The starting design was a 72-residue minibinder that lay with two helices against its target, a bacterial Ig-like domain-containing protein from Bacillota.

Target sequence: MKKRGFVLLAILTLLLTGCGNDDTTVFDKVNTIDGVTLTLKEDTLKASKATFVLKNDSDRDVEFDPAEYHLETKKGDVWKENIGTRVSQWKRDETETLPAGESLETTVEWKGLCGTIGKGEHRIILIVDEQPIACEFEKD

Starting binder sequence: HESPGQHRRRQEAATVLLNELIDHAQRSEGDPAAFYLNNILILMQYMDDVSEEERRQVEEVKVKVAISEANQ

The predicted pose of the binder on its target:
Amino acid sequence: MKKRGFVLLAILTLLLTGCGNDDTTVFDKVNTIDGVTLTLKEDTLKASKATFVLKNDSDRDVEFDPAEYHLETKKGDVWKENIGTRVSQWKRDETETLPAGESLETTVEWKGLCGTIGKGEHRIILIVDEQPIACEFEKD
Amino acid sequence: HESPGQHRRRQEAATVLLNELIDHAQRSEGDPAAFYLNNILILMQYMDDVSEEERRQVEEVKVKVAISEANQ
Repeated sequence: MKKRGFVLLAILTLLLTGCGNDDTTVFDKVNTIDGVTLTLKEDTLKASKATFVLKNDSDRDVEFDPAEYHLETKKGDVWKENIGTRVSQWKRDETETLPAGESLETTVEWKGLCGTIGKGEHRIILIVDEQPIACEFEKD
Repeated sequence: HESPGQHRRRQEAATVLLNELIDHAQRSEGDPAAFYLNNILILMQYMDDVSEEERRQVEEVKVKVAISEANQ
């Protein structure tokens, strides 16, 4: 009896968030390269996009695909993956090299694949040397 | 450059994702179905091959979404 009401609530929840679905993050850990960090340029944050700074303070060059990103939203104590960002990894072209000691800015525009984000805790994950480098942020 | 082996593995993973998106779209109505359809169409732009059955399923989703939008 109660299981049918649960299904309807799950559907409505997806519509109300405007972004993502119920998949739990595949990332056990993030920020797994010492010296490589991703930070948000706070004044750029919109519901549809933001600009981040990827900084390589390690002693090695690193490579990343500028087209691949993962957008996640925290629901309760769990990060939930937006399925649209799984599509982003096929927008790939060539990897870029970020030399040791350098930084770059990258703008992530997620509206096309993920829709807009609402209030809450979110994160963007970039894949650098095949490892997840994350920036958590809050949207008011 | 992506190696030919890496390319093939990524294409196989894209096929898996396409079928997940199609399944979600088939089980959805209205705005959620349109959302999944948009992701399907974007993903297909980056796939070397899409089977006849997958294309047929996507066309059915397109028709379903079009009917839903016309009834608004």

Every structure and effect described here was predicted by computer, and none was confirmed by experiment.

On the binder's first helix, A13, A14, L17 and L21 covered a patch formed by target I83, R86, V87 and W90. Binder R10 hydrogen-bonded with target Q89 and W90, and binder E20 formed a salt bridge with target R86. From the second helix, Y36, I42, L43 and Y46 met the same patch and its neighbours K91 and L113. Binder N38 and N39 hydrogen-bonded to the target backbone at G112 and L113, while binder F35 rested on target C114. This design was the first reference, the running best against which a variant was compared.

The first variant, Y46→N, replaced a second-helix tyrosine that lay against target W90 and K91. Computed binding stayed about level, and the reference was kept. The asparagine still touched W90 but no longer reached K91, which suggested that the ring's contact with the lysine contributed little.

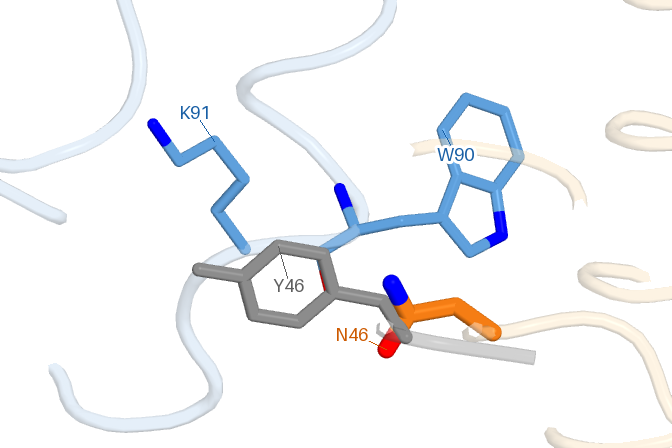
Y46→N beside target W90 and K91, with the old side chain in gray, the new one in orange and target residues in blue. In every panel, a dashed line is a polar contact in that particular model; the text counts only contacts that most of the models share.

L43→Y changed a second-helix leucine seated on target V87 and W90. The variant was expected to be a weaker binder. It could not be placed reliably on the target, so its contacts were unknown, but a large ring with a polar tip may have fitted this hydrophobic site poorly.

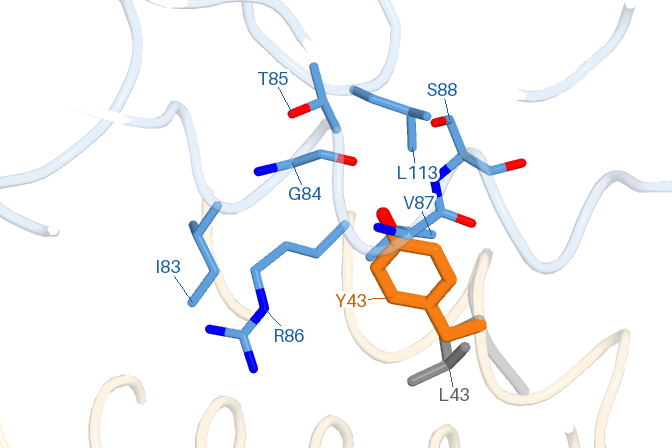
L43→Y laid onto the reference pose, near target I83, V87 and L113.

On the first helix, E20→W removed the glutamate that paired with target R86. Computed binding went down, and no dependable arrangement of the complex emerged. Tryptophan was perhaps too bulky and nonpolar for a position facing the charged border of the patch.

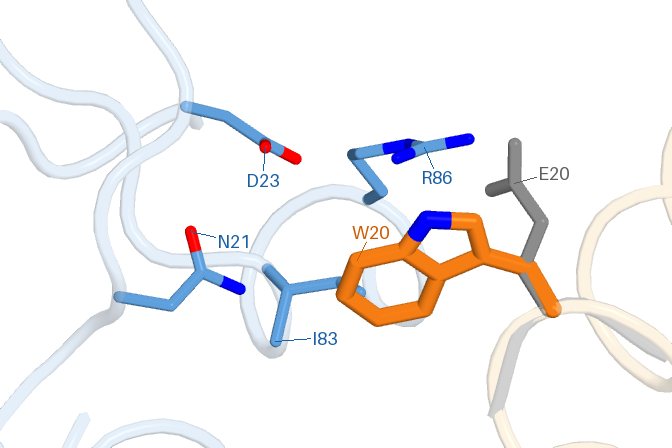
E20→W laid onto the reference pose, with target N21, D23, I83 and R86.

H1→K altered the binder's N-terminal loop residue, which had no lasting contact with the target. The variant was expected to bind about as well as the reference and was not adopted. The lysine found no steady partner either, consistent with a position outside the interface, although packing around target W90 and K91 was rearranged a little.

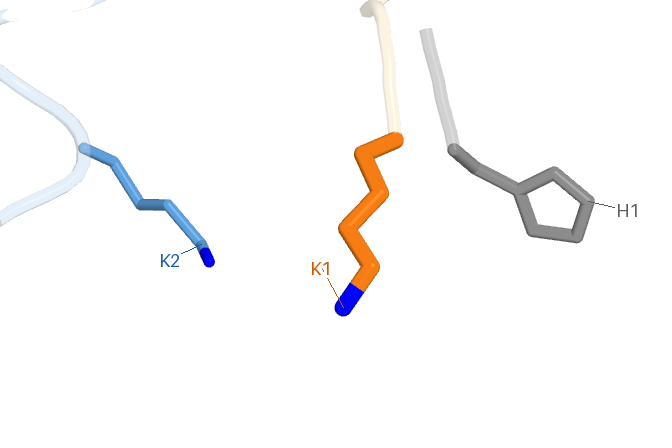
H1→K and target K2, with the old binder laid onto the new pose.

With N38→Y, the second helix gave up an asparagine that hydrogen-bonded to the backbone of target G112. Computed binding was essentially unchanged, and N38 stayed. The binder shifted and the tyrosine leaned on G112, so ring packing may have made up for the missing hydrogen bond.

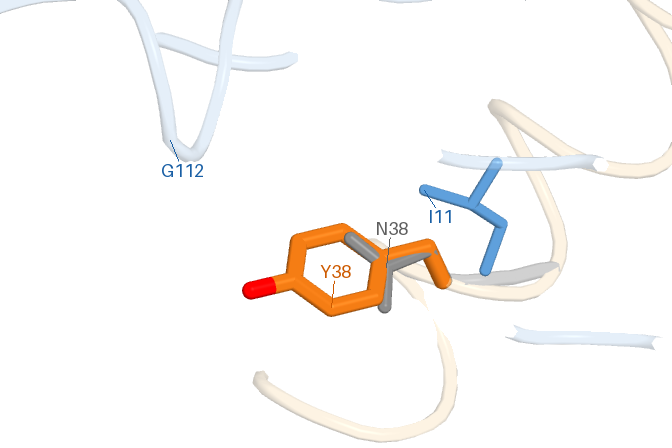
N38→Y with target I11 and G112, the old binder laid onto the new pose.

L43→W returned to the leucine on target V87 and W90. A weaker binder was expected from this change, and its placement was too uncertain to read. Together with the tyrosine result, this suggested that position 43 lacked room for a large aromatic side chain, even a hydrophobic one.

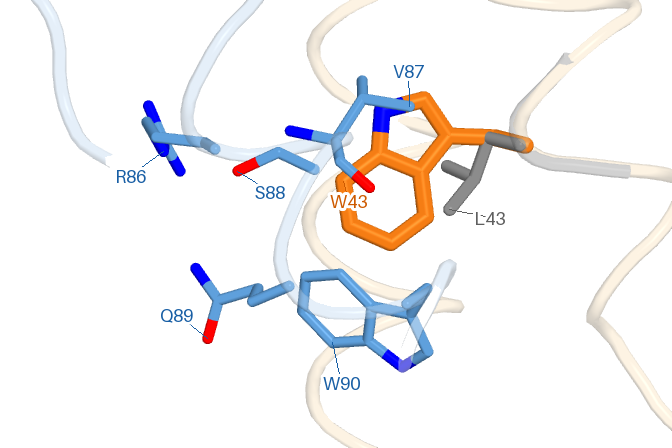
L43→W laid onto the reference pose, alongside target R86 through W90.

G5→A + E20→Q combined changes to a first-helix glycine with no steady target contact and to the glutamate bridged to target R86. Computed binding went up sharply, and this variant became the reference. Q20 lay against target D22, and binder H24 gained a hydrogen bond to that aspartate. A neutral amide could plausibly approach D22 where a carboxylate would be repelled, and alanine generally stabilizes a helix better than glycine. Neither change was tried alone, so the credit could not be divided.

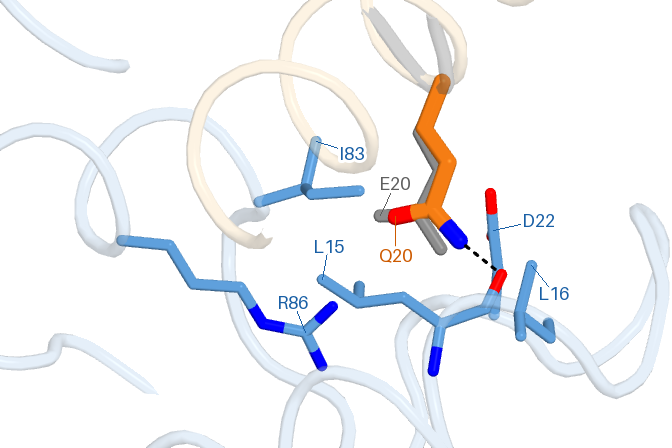
E20→Q near target D22, I83 and R86, with the old binder laid onto the new pose.

L21→M + L43→M exchanged a leucine on each helix, the first touching target I83 and the second target V87 and W90. The pair was expected to make a much weaker binder. M43 kept the leucine's partners, but M21 moved to V87, the binder shifted, and its N39 lost contact with target G84. Longer, more flexible side chains may have seated the helices less well, though either change could have been responsible.

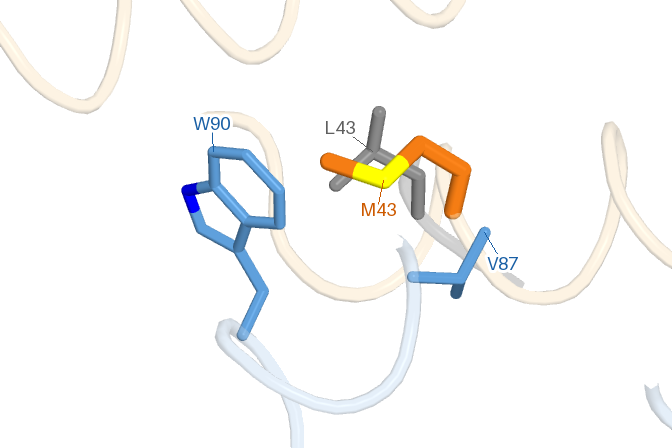
L43→M against target V87 and W90.

In L17→Y + R27→V, both changes fell on the first helix, where L17 nestled among target R86, V87 and W90 and R27 had no steady partner. Computed binding went down steeply. Y17 retained those neighbours and added a hydrogen bond to the backbone of target I83, yet the binder moved and its A13 came away from W90. The larger ring may have pried the helix out of place, although valine's poor helix propensity could also have mattered.

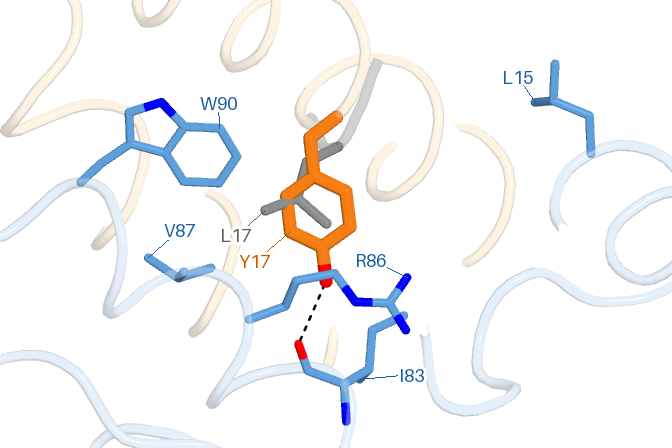
L17→Y among target L15, I83, R86, V87 and W90.

L21→I + Y46→L replaced the leucine on target I83 and the tyrosine on target W90 and K91. This variant was expected to bind far more weakly. In a shifted pose, L46 preserved the tyrosine's contacts, but I21 only grazed target I83 and V87, and binder N39 left target G84. Because position 46 had earlier tolerated asparagine, suspicion fell on the β-branched isoleucine, though its effect was not isolated.

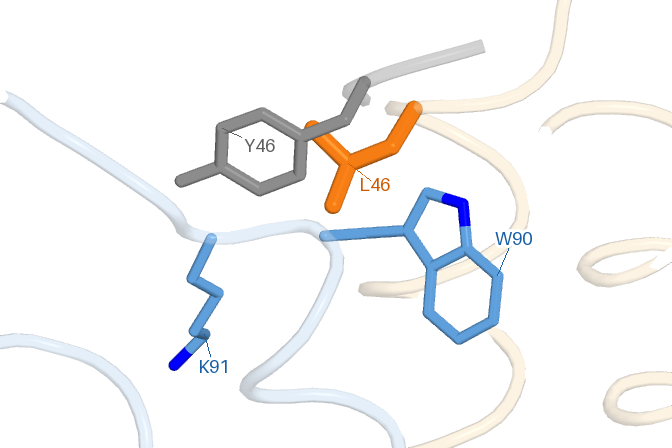
Y46→L next to target W90 and K91.

Q20→R put a positive charge in place of the glutamine resting on target D22. Computed binding went down. The arginine formed salt bridges with target D23 and E81 and touched I83, but it also came close to the positive target R86. The binder shifted, and its H24 lost the hydrogen bond to D22. That loss and the repulsion probably outweighed the new charge pairs.

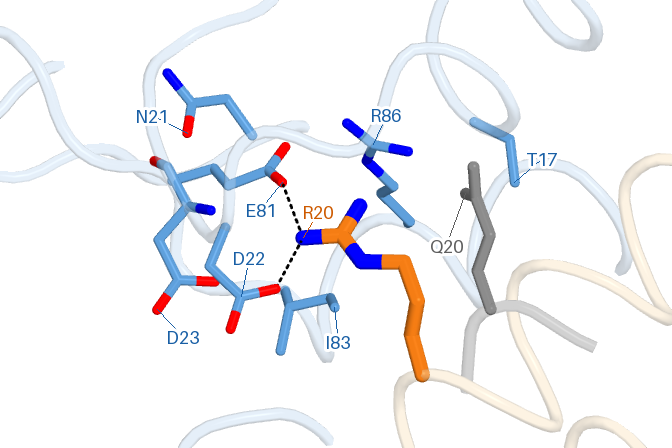
Q20→R amid target D22, D23, E81, I83 and R86.

L17→R + L43→P changed two leucines that shared target V87 and W90, with L17 also touching R86. The result was expected to be a far weaker binder, and no trustworthy pose was found. Arginine would bring charge onto a largely hydrophobic surface, and proline tends to break a helix, so either could have explained the loss.

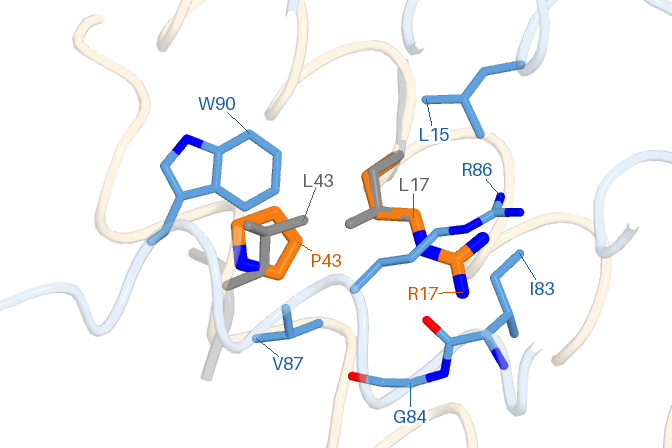
L17→R + L43→P laid onto the reference pose, facing target I83, R86, V87 and W90.

V16→W enlarged a first-helix residue that had no steady contact with the target. Computed binding went down by a wide margin. The tryptophan reached target L15 and D22, and binder N39 gained contact with target V87, but the pose changed and binder H24 no longer hydrogen-bonded to D22. The added bulk seemed to have displaced a more useful interaction.

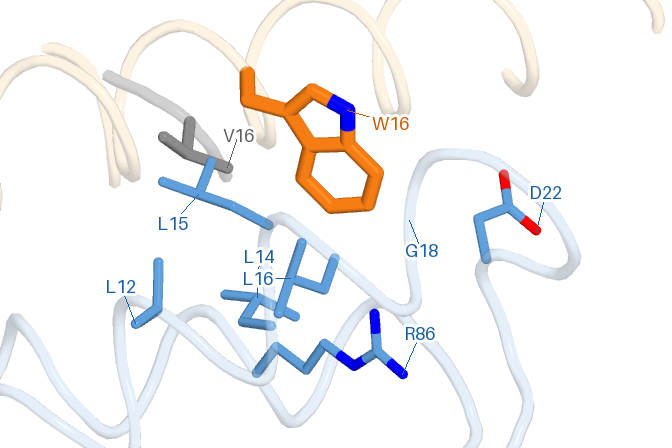
V16→W near target L15, D22 and R86.

On the second helix, I42→E substituted a charged residue for an isoleucine that touched target V87. This variant was expected to be a stronger binder and became the reference. The glutamate stayed against V87 and formed a salt bridge with target K91, while binder R10 and A13 picked up contact with target I11. Glutamate probably suited this rim position because its methylene groups could meet the valine while its carboxylate reached the lysine.

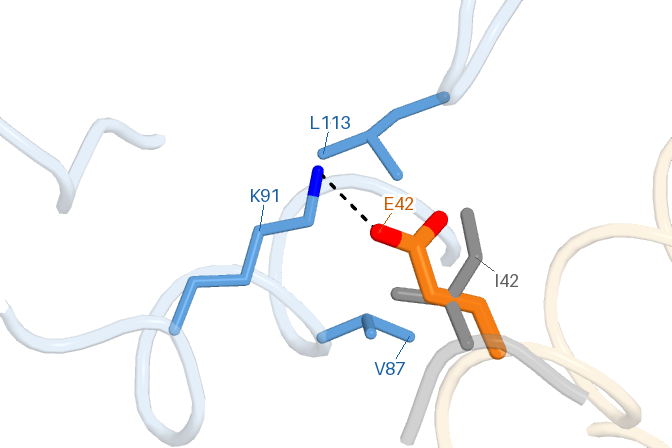
I42→E with target V87, K91 and L113.

E12→R reversed the charge of a first-helix residue that only brushed target L15. Computed binding held steady, and the change was not carried forward. The arginine's contact with L15 was just as faint, so the target apparently had little preference for either charge there.

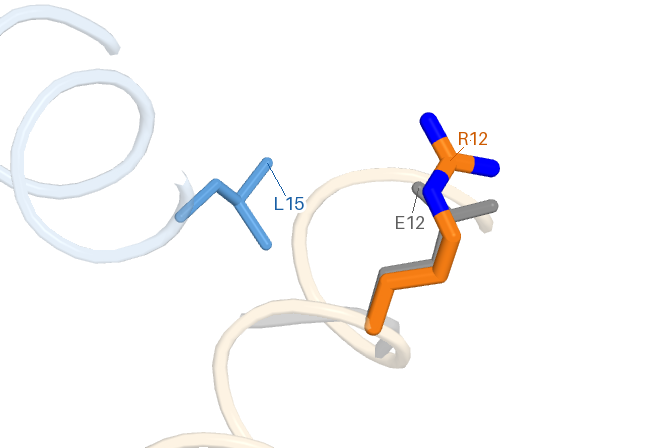
E12→R beside target L15.

H24→N replaced the first-helix histidine that lay against target D22 and hydrogen-bonded to it. Computed binding went down markedly. The asparagine lost both interactions and merely skimmed target I83. Although asparagine can donate hydrogen bonds, it was probably too short to reach D22. This single change supported the idea that losing the same bond had hurt Q20→R and V16→W.

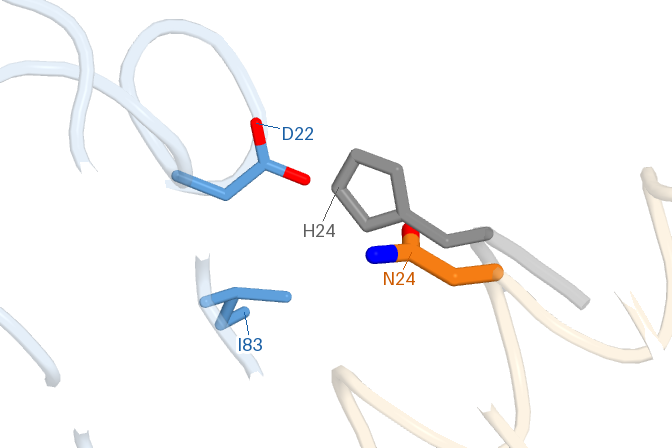
H24→N with target D22 and I83.

F35→I swapped out a second-helix phenylalanine that covered target C114 and G115. Computed binding went up, making this variant the reference. The isoleucine kept contact with C114 and gave up G115. A compact aliphatic group may have fitted more easily beside this loop, but the contacts alone did not explain the gain.

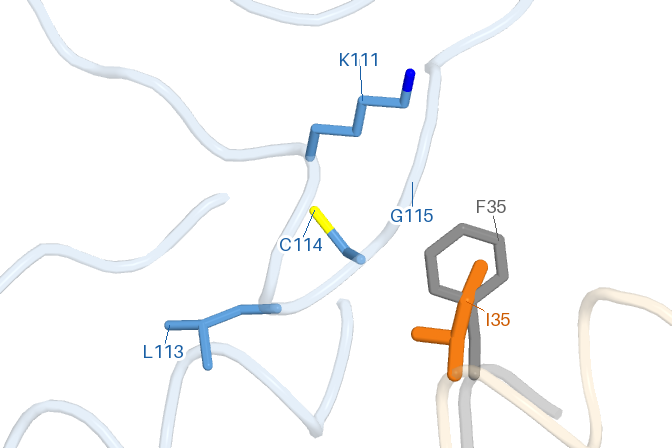
F35→I near target K111, L113, C114 and G115.

L21→W changed the first-helix leucine, which by then made only light contact with target I83, G84 and V87. A much weaker binder was expected, and the complex had no reliable arrangement. Light contact apparently did not mean spare room. With the paired methionine and isoleucine variants, this pointed to a preference for leucine's size and shape.

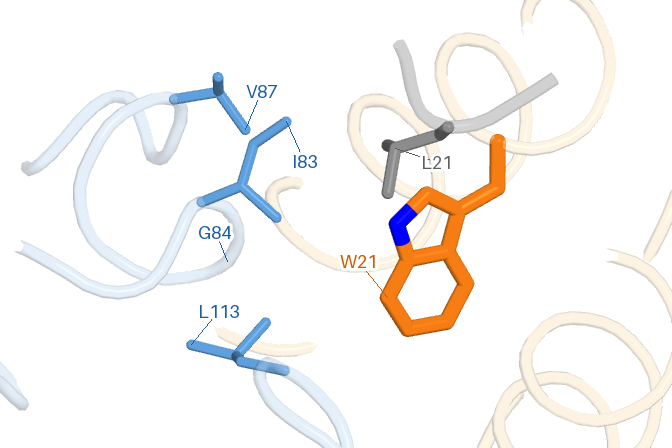
L21→W laid onto the reference pose, by target I83, G84, V87 and L113.

The best design overall carried G5→A + E20→Q + F35→I + I42→E. It was expected to be a much stronger binder than the start, and its interface was predicted with confidence.

Final binder sequence: HESPAQHRRRQEAATVLLNQLIDHAQRSEGDPAAIYLNNILELMQYMDDVSEEERRQVEEVKVKVAISEANQ

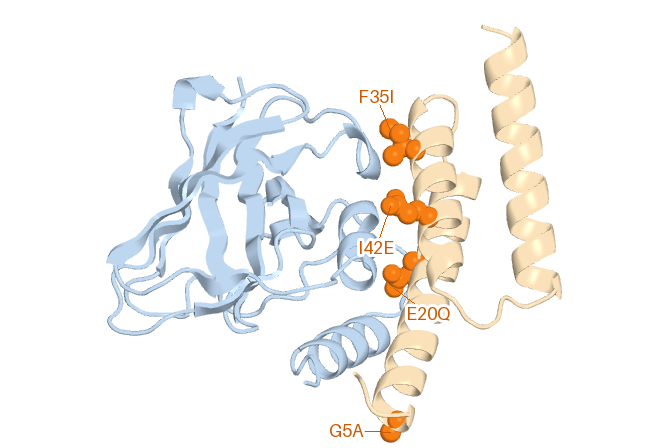
The whole final complex, with the target in pale blue, the binder in pale orange and side chains that differ from the start as orange spheres.

The predictions favored a compact hydrophobic centre, with binder L17 and L43 on target V87 and W90, the small A13 and A14 against W90, and leucine retained at position 21. Around that centre they favored polar groups matched to the target's charges. Binder H24 hydrogen-bonded to target D22, binder E42 paired with target K91, and the neutral Q20, introduced together with A5, ended up touching target D22 and I83 while hydrogen-bonding to R86. Beside target C114, isoleucine was preferred to phenylalanine at binder position 35. Binder N38 and N39 held the target backbone, though N39 was never varied, and positions 1, 12, 38 and 46 each tolerated the one change tried there alone.

The predictions disfavored large aromatic residues at binder positions 16, 20, 21 and 43, arginine at 20 and asparagine at 24. They also went against every variant that replaced L17, L21 or L43, alone or in a pair. Added contacts did not raise computed binding when they came with a shifted pose, particularly when binder H24 lost its hold on target D22.